The target is a bacterial protein, the cytotoxic translational repressor of a toxin-antitoxin stability system.

Target sequence: MTYNKVMTKVKWTVSVNKRAYKKLPVHVLETLQFLISELEKGPETPNWPNYSKLGYLSYHCHIKKGRPTYVACWVVDKNNKIIEVYYVGTHEKAPY

Starting binder sequence: DEFEQTKNFIKKSKKKARELATSEKLLKAFLKAADDAEDLAEDAMELAESPDKSEDAKKEYEAVYDKYADAWDKMMAILVKIKKEQ

Folding the sequences together gives this model.
Amino acid sequence: MTYNKVMTKVKWTVSVNKRAYKKLPVHVLETLQFLISELEKGPETPNWPNYSKLGYLSYHCHIKKGRPTYVACWVVDKNNKIIEVYYVGTHEKAPY
Amino acid sequence: DEFEQTKNFIKKSKKKARELATSEKLLKAFLKAADDAEDLAEDAMELAESPDKSEDAKKEYEAVYDKYADAWDKMMAILVKIKKEQ
Repeated sequence: MTYNKVMTKVKWTVSVNKRAYKKLPVHVLETLQFLISELEKGPETPNWPNYSKLGYLSYHCHIKKGRPTYVACWVVDKNNKIIEVYYVGTHEKAPY
Repeated sequence: DEFEQTKNFIKKSKKKARELATSEKLLKAFLKAADDAEDLAEDAMELAESPDKSEDAKKEYEAVYDKYADAWDKMMAILVKIKKEQ
């Protein structure tokens, strides 16, 4: 078995704040779960659409591009290796 | 740039889909949806790079962008299904 980058990376804990969303369409929730599995590898997802920095240790990406557009926003706690998803919802109501 | 992100996402997602897929039907559907999304991304990029800033050009870009966005969502939905069947 060959080593891959996962074996050299610190595993991150991804937490979804209970206020991040109330209800999501099933397909958006499933895509969110996929994003969470990628964030466990690290807080940077540069290949995800519209991935960008919102501020110090704060990031977002689009998880549904068609209308209405859905985004996920997260913050990074480097000291505890925690990524907290604090918003999942429409782009219109996003906190940025 | 969003369109470069999409090209890179599609390249990596094709590799992931080939590694994970247990259904030839789903893999073929994903590859077609990915090609459609890439083609529409290129169409949108060409319009975004156009020097024409008229309202008609803006409306044309928005229409193509919407098609691209829907194609991307279709591609993503299939990729998620492939991963769930893993």

Every structure and outcome described here is computed, and none comes from a measurement.

Round 1. What happens when the starting binder changes K to H at position 12 and K to V at position 83?

Prediction: Computed binding goes up, and this variant becomes the working design. In the binder's first helix, H12 gives up the contact K12 makes with target N47. In its third helix, V83 rests against target F34, as K83 does. A nonpolar valine plausibly suits that aromatic ring better than a charged lysine, although either replacement could account for the gain.

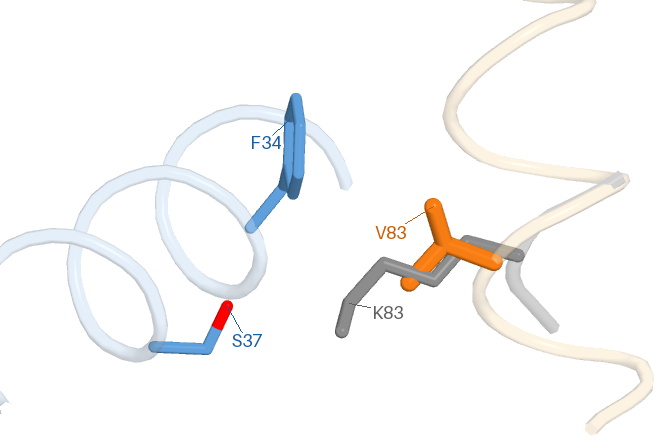
K to V at position 83 is shown near target F34 and S37, with the old side chain gray, the new one orange and target residues blue. Throughout, dashed lines are the polar contacts of just the one model drawn; the text follows the consensus of the predictions, so the two can differ.

Round 2. How does the working design respond to K to A at position 16 and L to V at position 79?

Prediction: The modelled interaction gets much weaker, so neither replacement is kept. Binder K16, in the first helix, lies against target F34 and forms a salt bridge with target E38, while alanine does neither. In the third helix, V79 only grazes the F34 ring that L79 packs against. Both side chains seem too short to reach their partners properly.

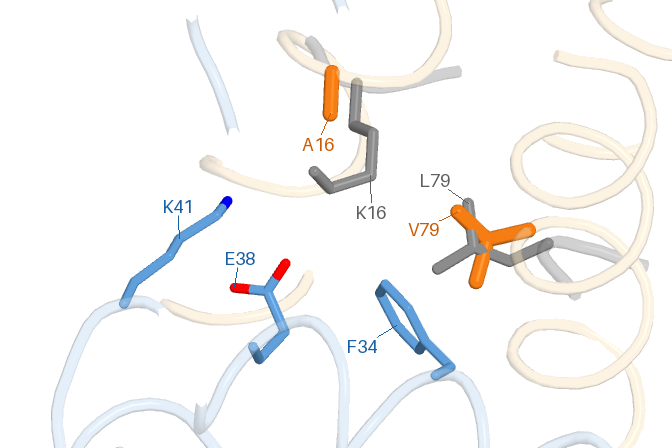
K to A at position 16 and L to V at position 79 appear with target F34, E38 and K41.

Round 3. What follows from E to I at position 2 together with D to V at position 70?

Prediction: The variant scores below the working design and is dropped. Binder E2, in the loop at the start of the chain, pairs its charge with target K65, whereas isoleucine leans on target N50. In the third helix, V70 loses the faint contact between D70 and target G66. The missing salt bridge looks like the greater cost.

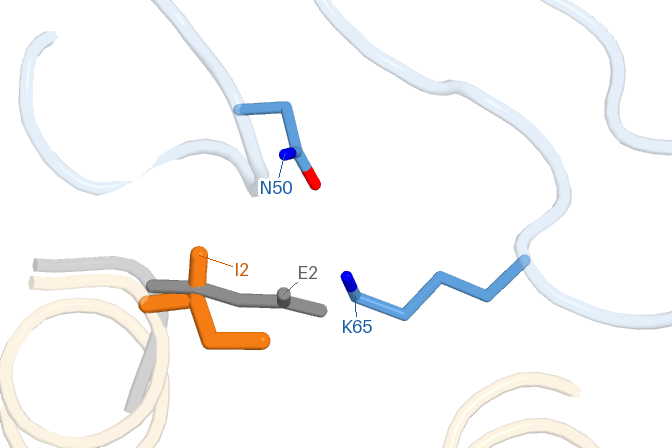
E to I at position 2 is drawn beside target N50 and K65.

Round 4. What is the effect of Q to W at position 5 and V to M at position 83?

Prediction: There is a large predicted loss, and the working design stays. The variant cannot be placed reliably on the target, so its contacts are unknown. Beforehand, binder Q5 in the first helix hydrogen bonds to the backbone of target P46, N50 and Y51, and binder V83 meets target F34. Tryptophan may be too bulky to sit where glutamine does.

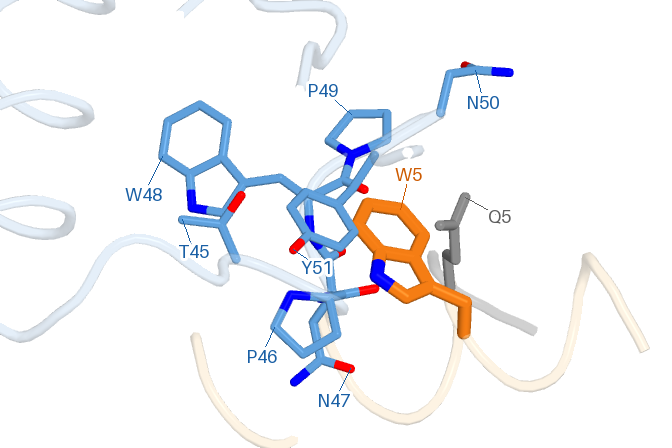
Q to W at position 5 is overlaid on the earlier design's pose, beside target T45 through Y51.

Round 5. How does the binder fare with E to D at position 2 and V to Y at position 80?

Prediction: Computed binding goes down sharply, and the pair is discarded. No trustworthy arrangement of the complex emerges. In the working design, binder E2 reaches target K65, and V80 in the third helix fits against target E30 and F34. Aspartate keeps the charge with less reach, while tyrosine could crowd the target's helix.

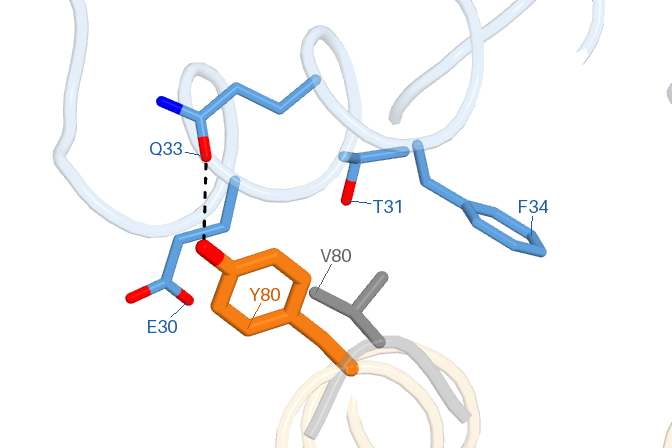
V to Y at position 80 is shown with target E30, T31, Q33 and F34.

Round 6. What comes of D to Q at position 70 and D to Y at position 73?

Prediction: This variant scores far below the working design and is set aside. Binder D73, in the third helix, sits against target K64 and hydrogen bonds to the backbone of target K65 and G66. The variant docks differently, with Y73 just brushing target V76 and D77, and Q70 finding no regular partner. A small carboxylate is a good acceptor for backbone amides, so D73 may help fix the binder's position.

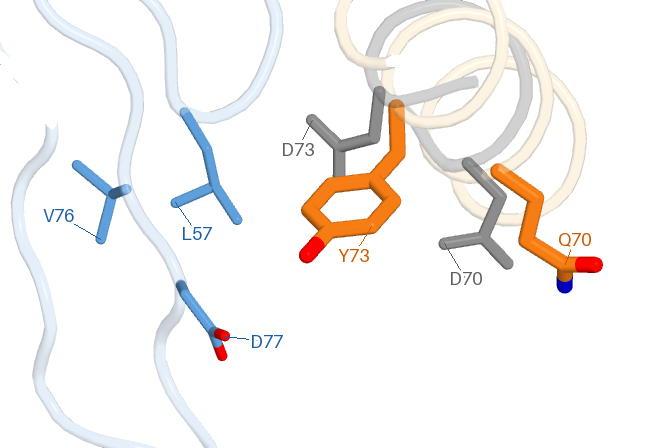
D to Y at position 73 and D to Q at position 70 appear with target L57, V76 and D77, the earlier binder overlaid on the variant's pose.

Round 7. Where do D to Q at position 66 and L to Y at position 79 lead?

Prediction: They are predicted to diminish binding greatly and are not retained. In the binder's third helix, the salt bridge from D66 to target R67 gives way to a hydrogen bond and packing from Q66. Binder Y79 still meets target F34, but binder K16 loses target F34 and E38, and binder F9 loses target W48. The larger ring may push the first helix away, adding to the cost of the lost charge pair.

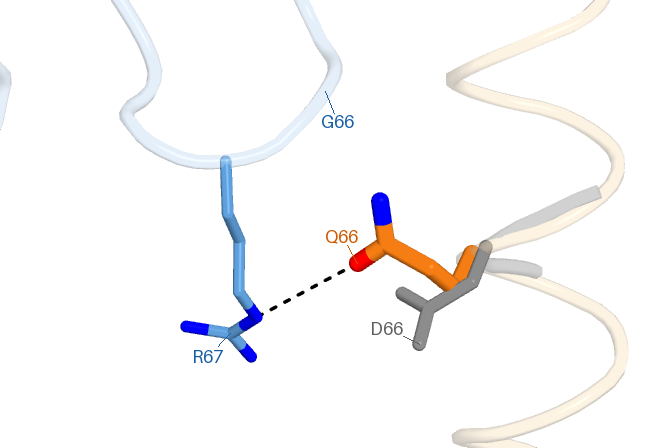
D to Q at position 66 is drawn near target G66 and R67.

Round 8. What do Q to M at position 5 and A to S at position 69 do?

Prediction: The modelled interaction gets weaker, leaving the working design unchanged. Binder M5 lies along target P49, N50 and Y51 without glutamine's hydrogen bonds to the backbone. In the third helix, S69 keeps alanine's contact with target K65. Binder Y65 gains a hydrogen bond to that lysine and binder W72 reaches target I63, but these additions apparently fail to compensate.

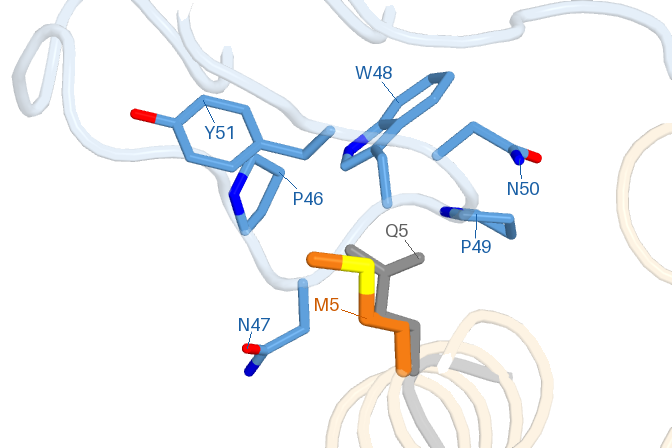
Q to M at position 5 is shown alongside target P46 through Y51.

Round 9. How do E to V at position 2 and K to R at position 16 affect the design?

Prediction: The result is a predicted loss, and both are left behind. Binder V2 touches target N50 instead of forming a salt bridge with target K65. Binder R16 preserves the bridge to target E38 and remains near the like charge of target K41, but no longer lies against target F34. Either lost contact could matter, despite a new one between binder Q5 and target P49.

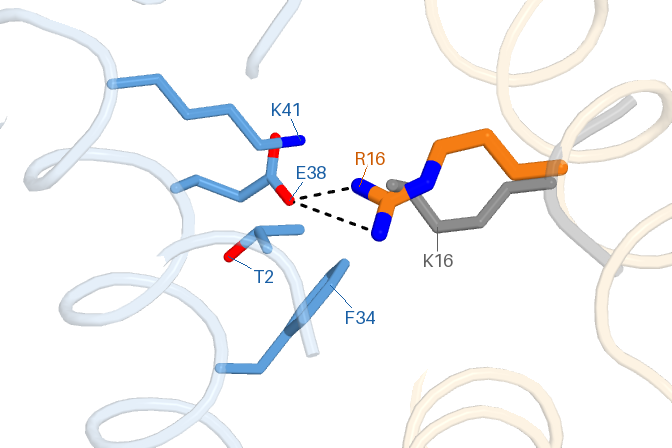
K to R at position 16 appears with target F34, E38 and K41.

Round 10. What results from D to G at position 73 and M to L at position 76?

Prediction: Computed binding drops steeply, so the working design stands. The variant has no dependable docked structure. Glycine removes the side chain that bonds to the backbone of target K65 and G66, and it tends to destabilize helices. Binder M76, a turn further along, nestles among target T31, F34 and W48, where branched leucine may fit less well than flexible methionine.

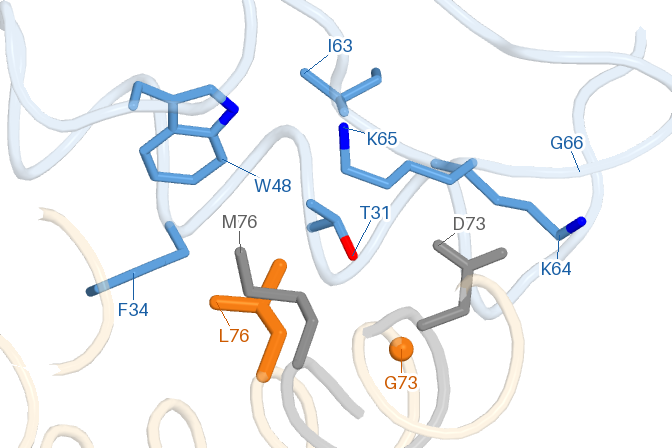
M to L at position 76 and D to G at position 73 are drawn with target T31, F34, W48 and I63 through G66.

Round 11. What if the binder takes Q to Y at position 5 and F to Y at position 9?

Prediction: It scores far below the working design and is not carried forward. Binder Q5 and F9 originally hold the first helix against a target loop, with F9 on target N47 and W48. The variant sits elsewhere: Y5 meets target Q33, while Y9 contacts target I36 and hydrogen bonds to the backbone of target V14. As in round 4, a large ring at position 5 may be hard to accommodate.

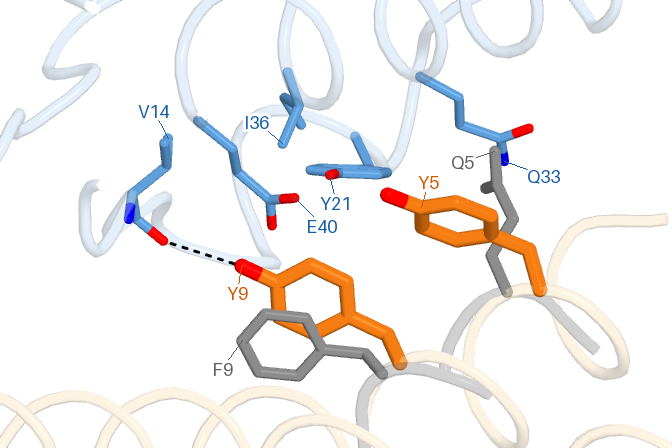
Q to Y at position 5 and F to Y at position 9 appear with target V14, Q33 and I36, the earlier binder overlaid on the variant's pose.

Round 12. What is expected from F to A at position 9 and K to F at position 16?

Prediction: A large predicted loss rules out this pair. The binder's placement becomes uncertain, so only the old contacts offer clues. Alanine removes the ring that covers target N47 and W48, and phenylalanine cannot form a salt bridge with target E38. The first helix probably loses support at both positions.

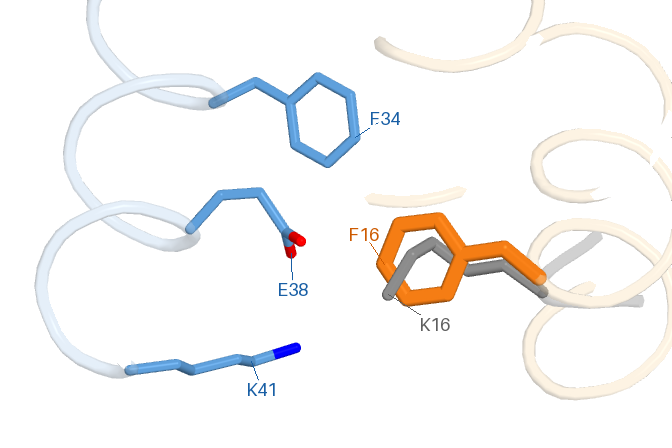
K to F at position 16 is overlaid on the earlier design's pose, near target F34, E38 and K41.

Round 13. How does the design respond to H to Q at position 12 and A to I at position 77?

Prediction: The pair is predicted to boost binding, and both replacements enter the working design. Neither old residue has a consistent partner on the target. Now binder Q12 lightly touches target N47, and I77 in the third helix packs against target H27. Isoleucine plausibly extends the interface to a ring that alanine cannot reach, though its contribution cannot be separated from glutamine's.

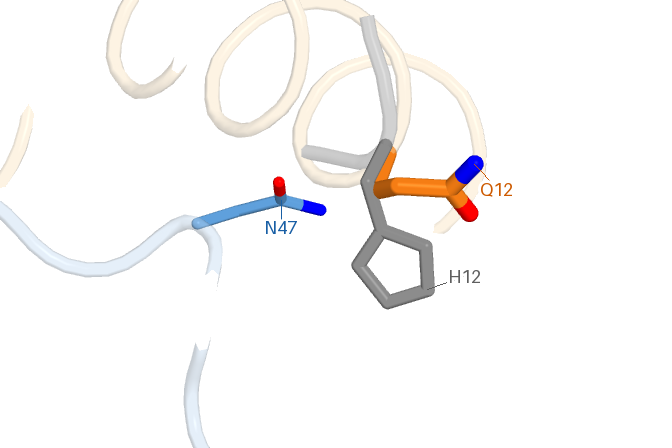
H to Q at position 12 is shown beside target N47.

Round 14. What happens with K to L at position 7 and A to G at position 69?

Prediction: Computed binding is essentially unchanged, and the pair is not adopted. Position 7, in the binder's first helix, makes no lasting target contact with either side chain. Binder G69 only skims target K65 and G66, while binder W72 gains target I63 and binder D73 forms a salt bridge with target K64. These gains may offset the loss of alanine's packing.

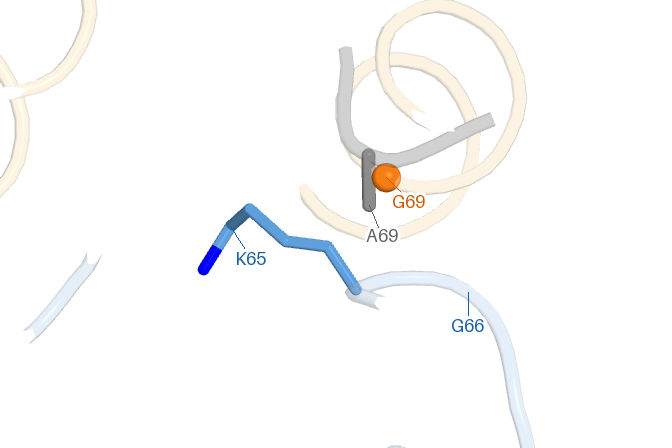
A to G at position 69 is drawn with target K65 and G66.

Round 15. What follows from E to N at position 2 and F to Y at position 9?

Prediction: The modelled interaction gets weaker, and neither is kept. Binder N2 lacks the salt bridge to target K65. Binder Y9 retains target N47 and W48 and adds P49, yet binder N8, K16 and M76 lose target N47, F34 and T31, respectively. The added hydroxyl may shift the fit, and the missing charge may also contribute.

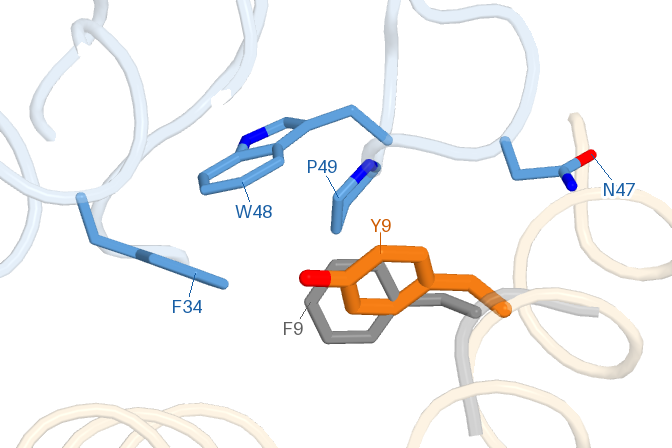
F to Y at position 9 appears among target F34, N47, W48 and P49.

Round 16. How does the binder fare with E to K at position 2 and D to E at position 73?

Prediction: Computed binding goes far down, and the variant is discarded. No convincing bound structure is found. Lysine at binder position 2 would put a positive charge near target K65. Glutamate at position 73 preserves the charge but may be too long for aspartate's hydrogen bonds to the backbone of target K65 and G66.

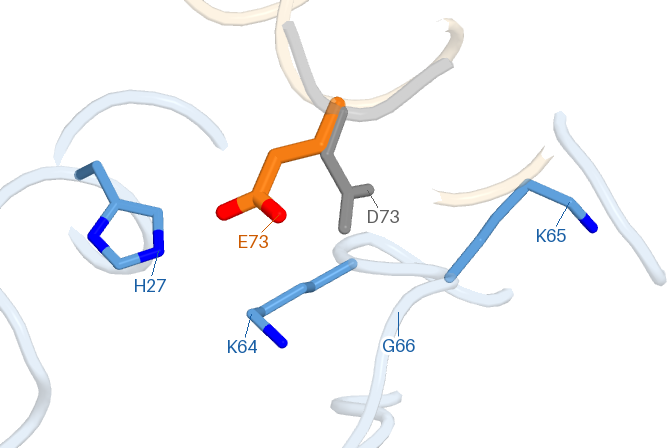
D to E at position 73 is overlaid on the earlier design's pose, with target H27, K64, K65 and G66.

Round 17. What is the effect of Y to F at position 68 and I to M at position 77?

Prediction: The variant scores below the working design, which stays in place. Both third-helix positions keep their partners, with F68 against target K65 and M77 against target H27. The contacts do not explain this loss.

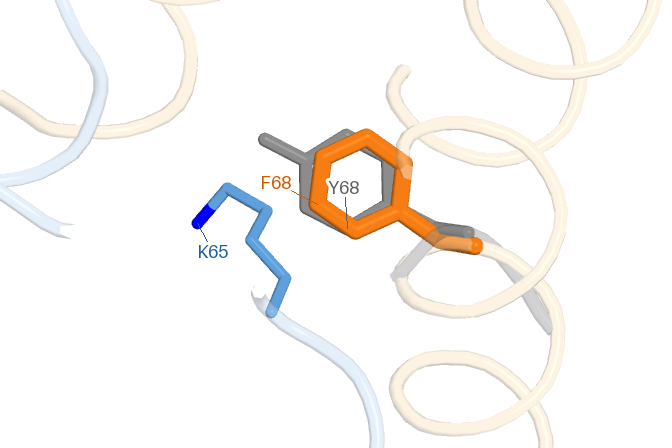
Y to F at position 68 is shown next to target K65.

Round 18. What comes of E to S at position 2 and F to Y at position 9?

Prediction: The predicted loss is large, and the pair is dropped. Binder S2 only brushes target N50, with no bridge to target K65. Binder Y9 again covers target N47, W48 and P49, and binder N8 again loses N47. This variant differs from that of round 15 only at position 2, so serine appears less suitable than asparagine here, for reasons the contacts leave unclear.

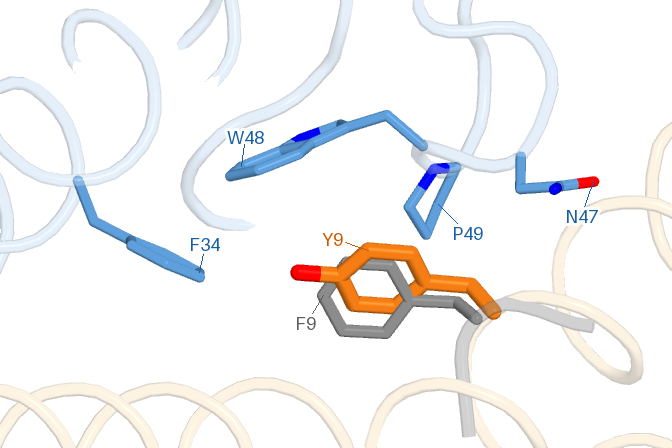
F to Y at position 9 is drawn with target F34, N47, W48 and P49.

Round 19. Where do Q to V at position 5 and Y to Q at position 68 lead?

Prediction: The modelled interaction holds about level, and the working design is retained. Binder V5 rests on target N47 without glutamine's backbone bonds, while binder Q68 and T6 hydrogen bond to target K65. Binder W72 gains target W48 and binder D73 bridges to target K64, but binder N8 and M76 lose target N47 and T31. The bonds from Q5 thus seem dispensable when other contacts compensate.

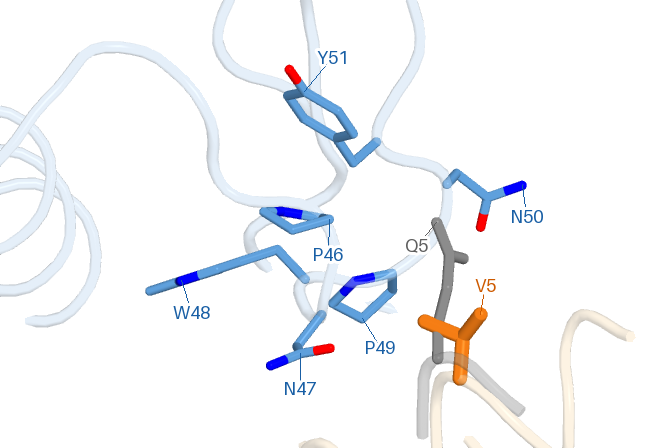
Q to V at position 5 appears beside target P46 through Y51.

The best design overall comes from round 13 and scores far above the start. Its net replacements are K to Q at position 12, A to I at position 77 and K to V at position 83.

Final binder sequence: DEFEQTKNFIKQSKKKARELATSEKLLKAFLKAADDAEDLAEDAMELAESPDKSEDAKKEYEAVYDKYADAWDKMMIILVKIVKEQ

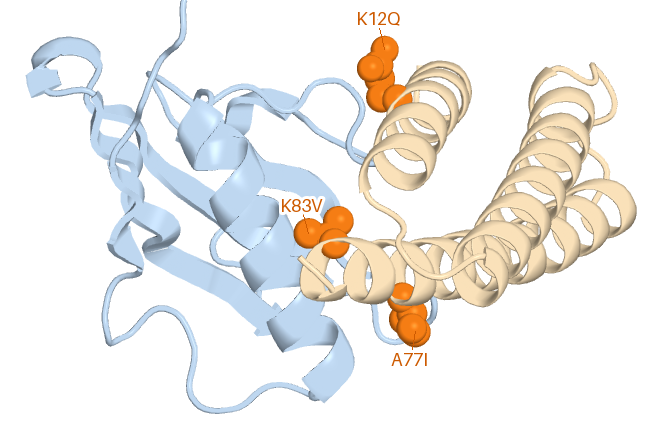
The whole final complex is shown with the target pale blue, the binder pale orange and the side chains that differ from the start as orange spheres.

The predictions favor a binder that offers nonpolar side chains to the target helix bearing H27, T31 and F34. Binder M76, I77, L79, V80 and V83 cover this surface, flanked by salt bridges from binder K16 to target E38 and from binder K84 to target E30. Against the target loop from P46 to Y51, the favored design places aromatic F9 and W72, with glutamine at position 5 bonding to the backbone. Valine is tolerated there alongside Q68.

Around the target's positive stretch from K64 to R67, the predictions favor acidic binder residues: E2 and D66 for salt bridges, and D73 for backbone hydrogen bonds. Binder Y68, W72 and a small residue at position 69 surround target K65.

Because the replacements come in pairs, cautions about single positions remain inferences. The predictions favor avoiding large rings at binder positions 5, 79 and 80, tyrosine or alanine at 9, and loss of negative charge at 2 or 66. They also favor leaving K16 and D73 in place, since even variants that preserve those charges lose computed binding.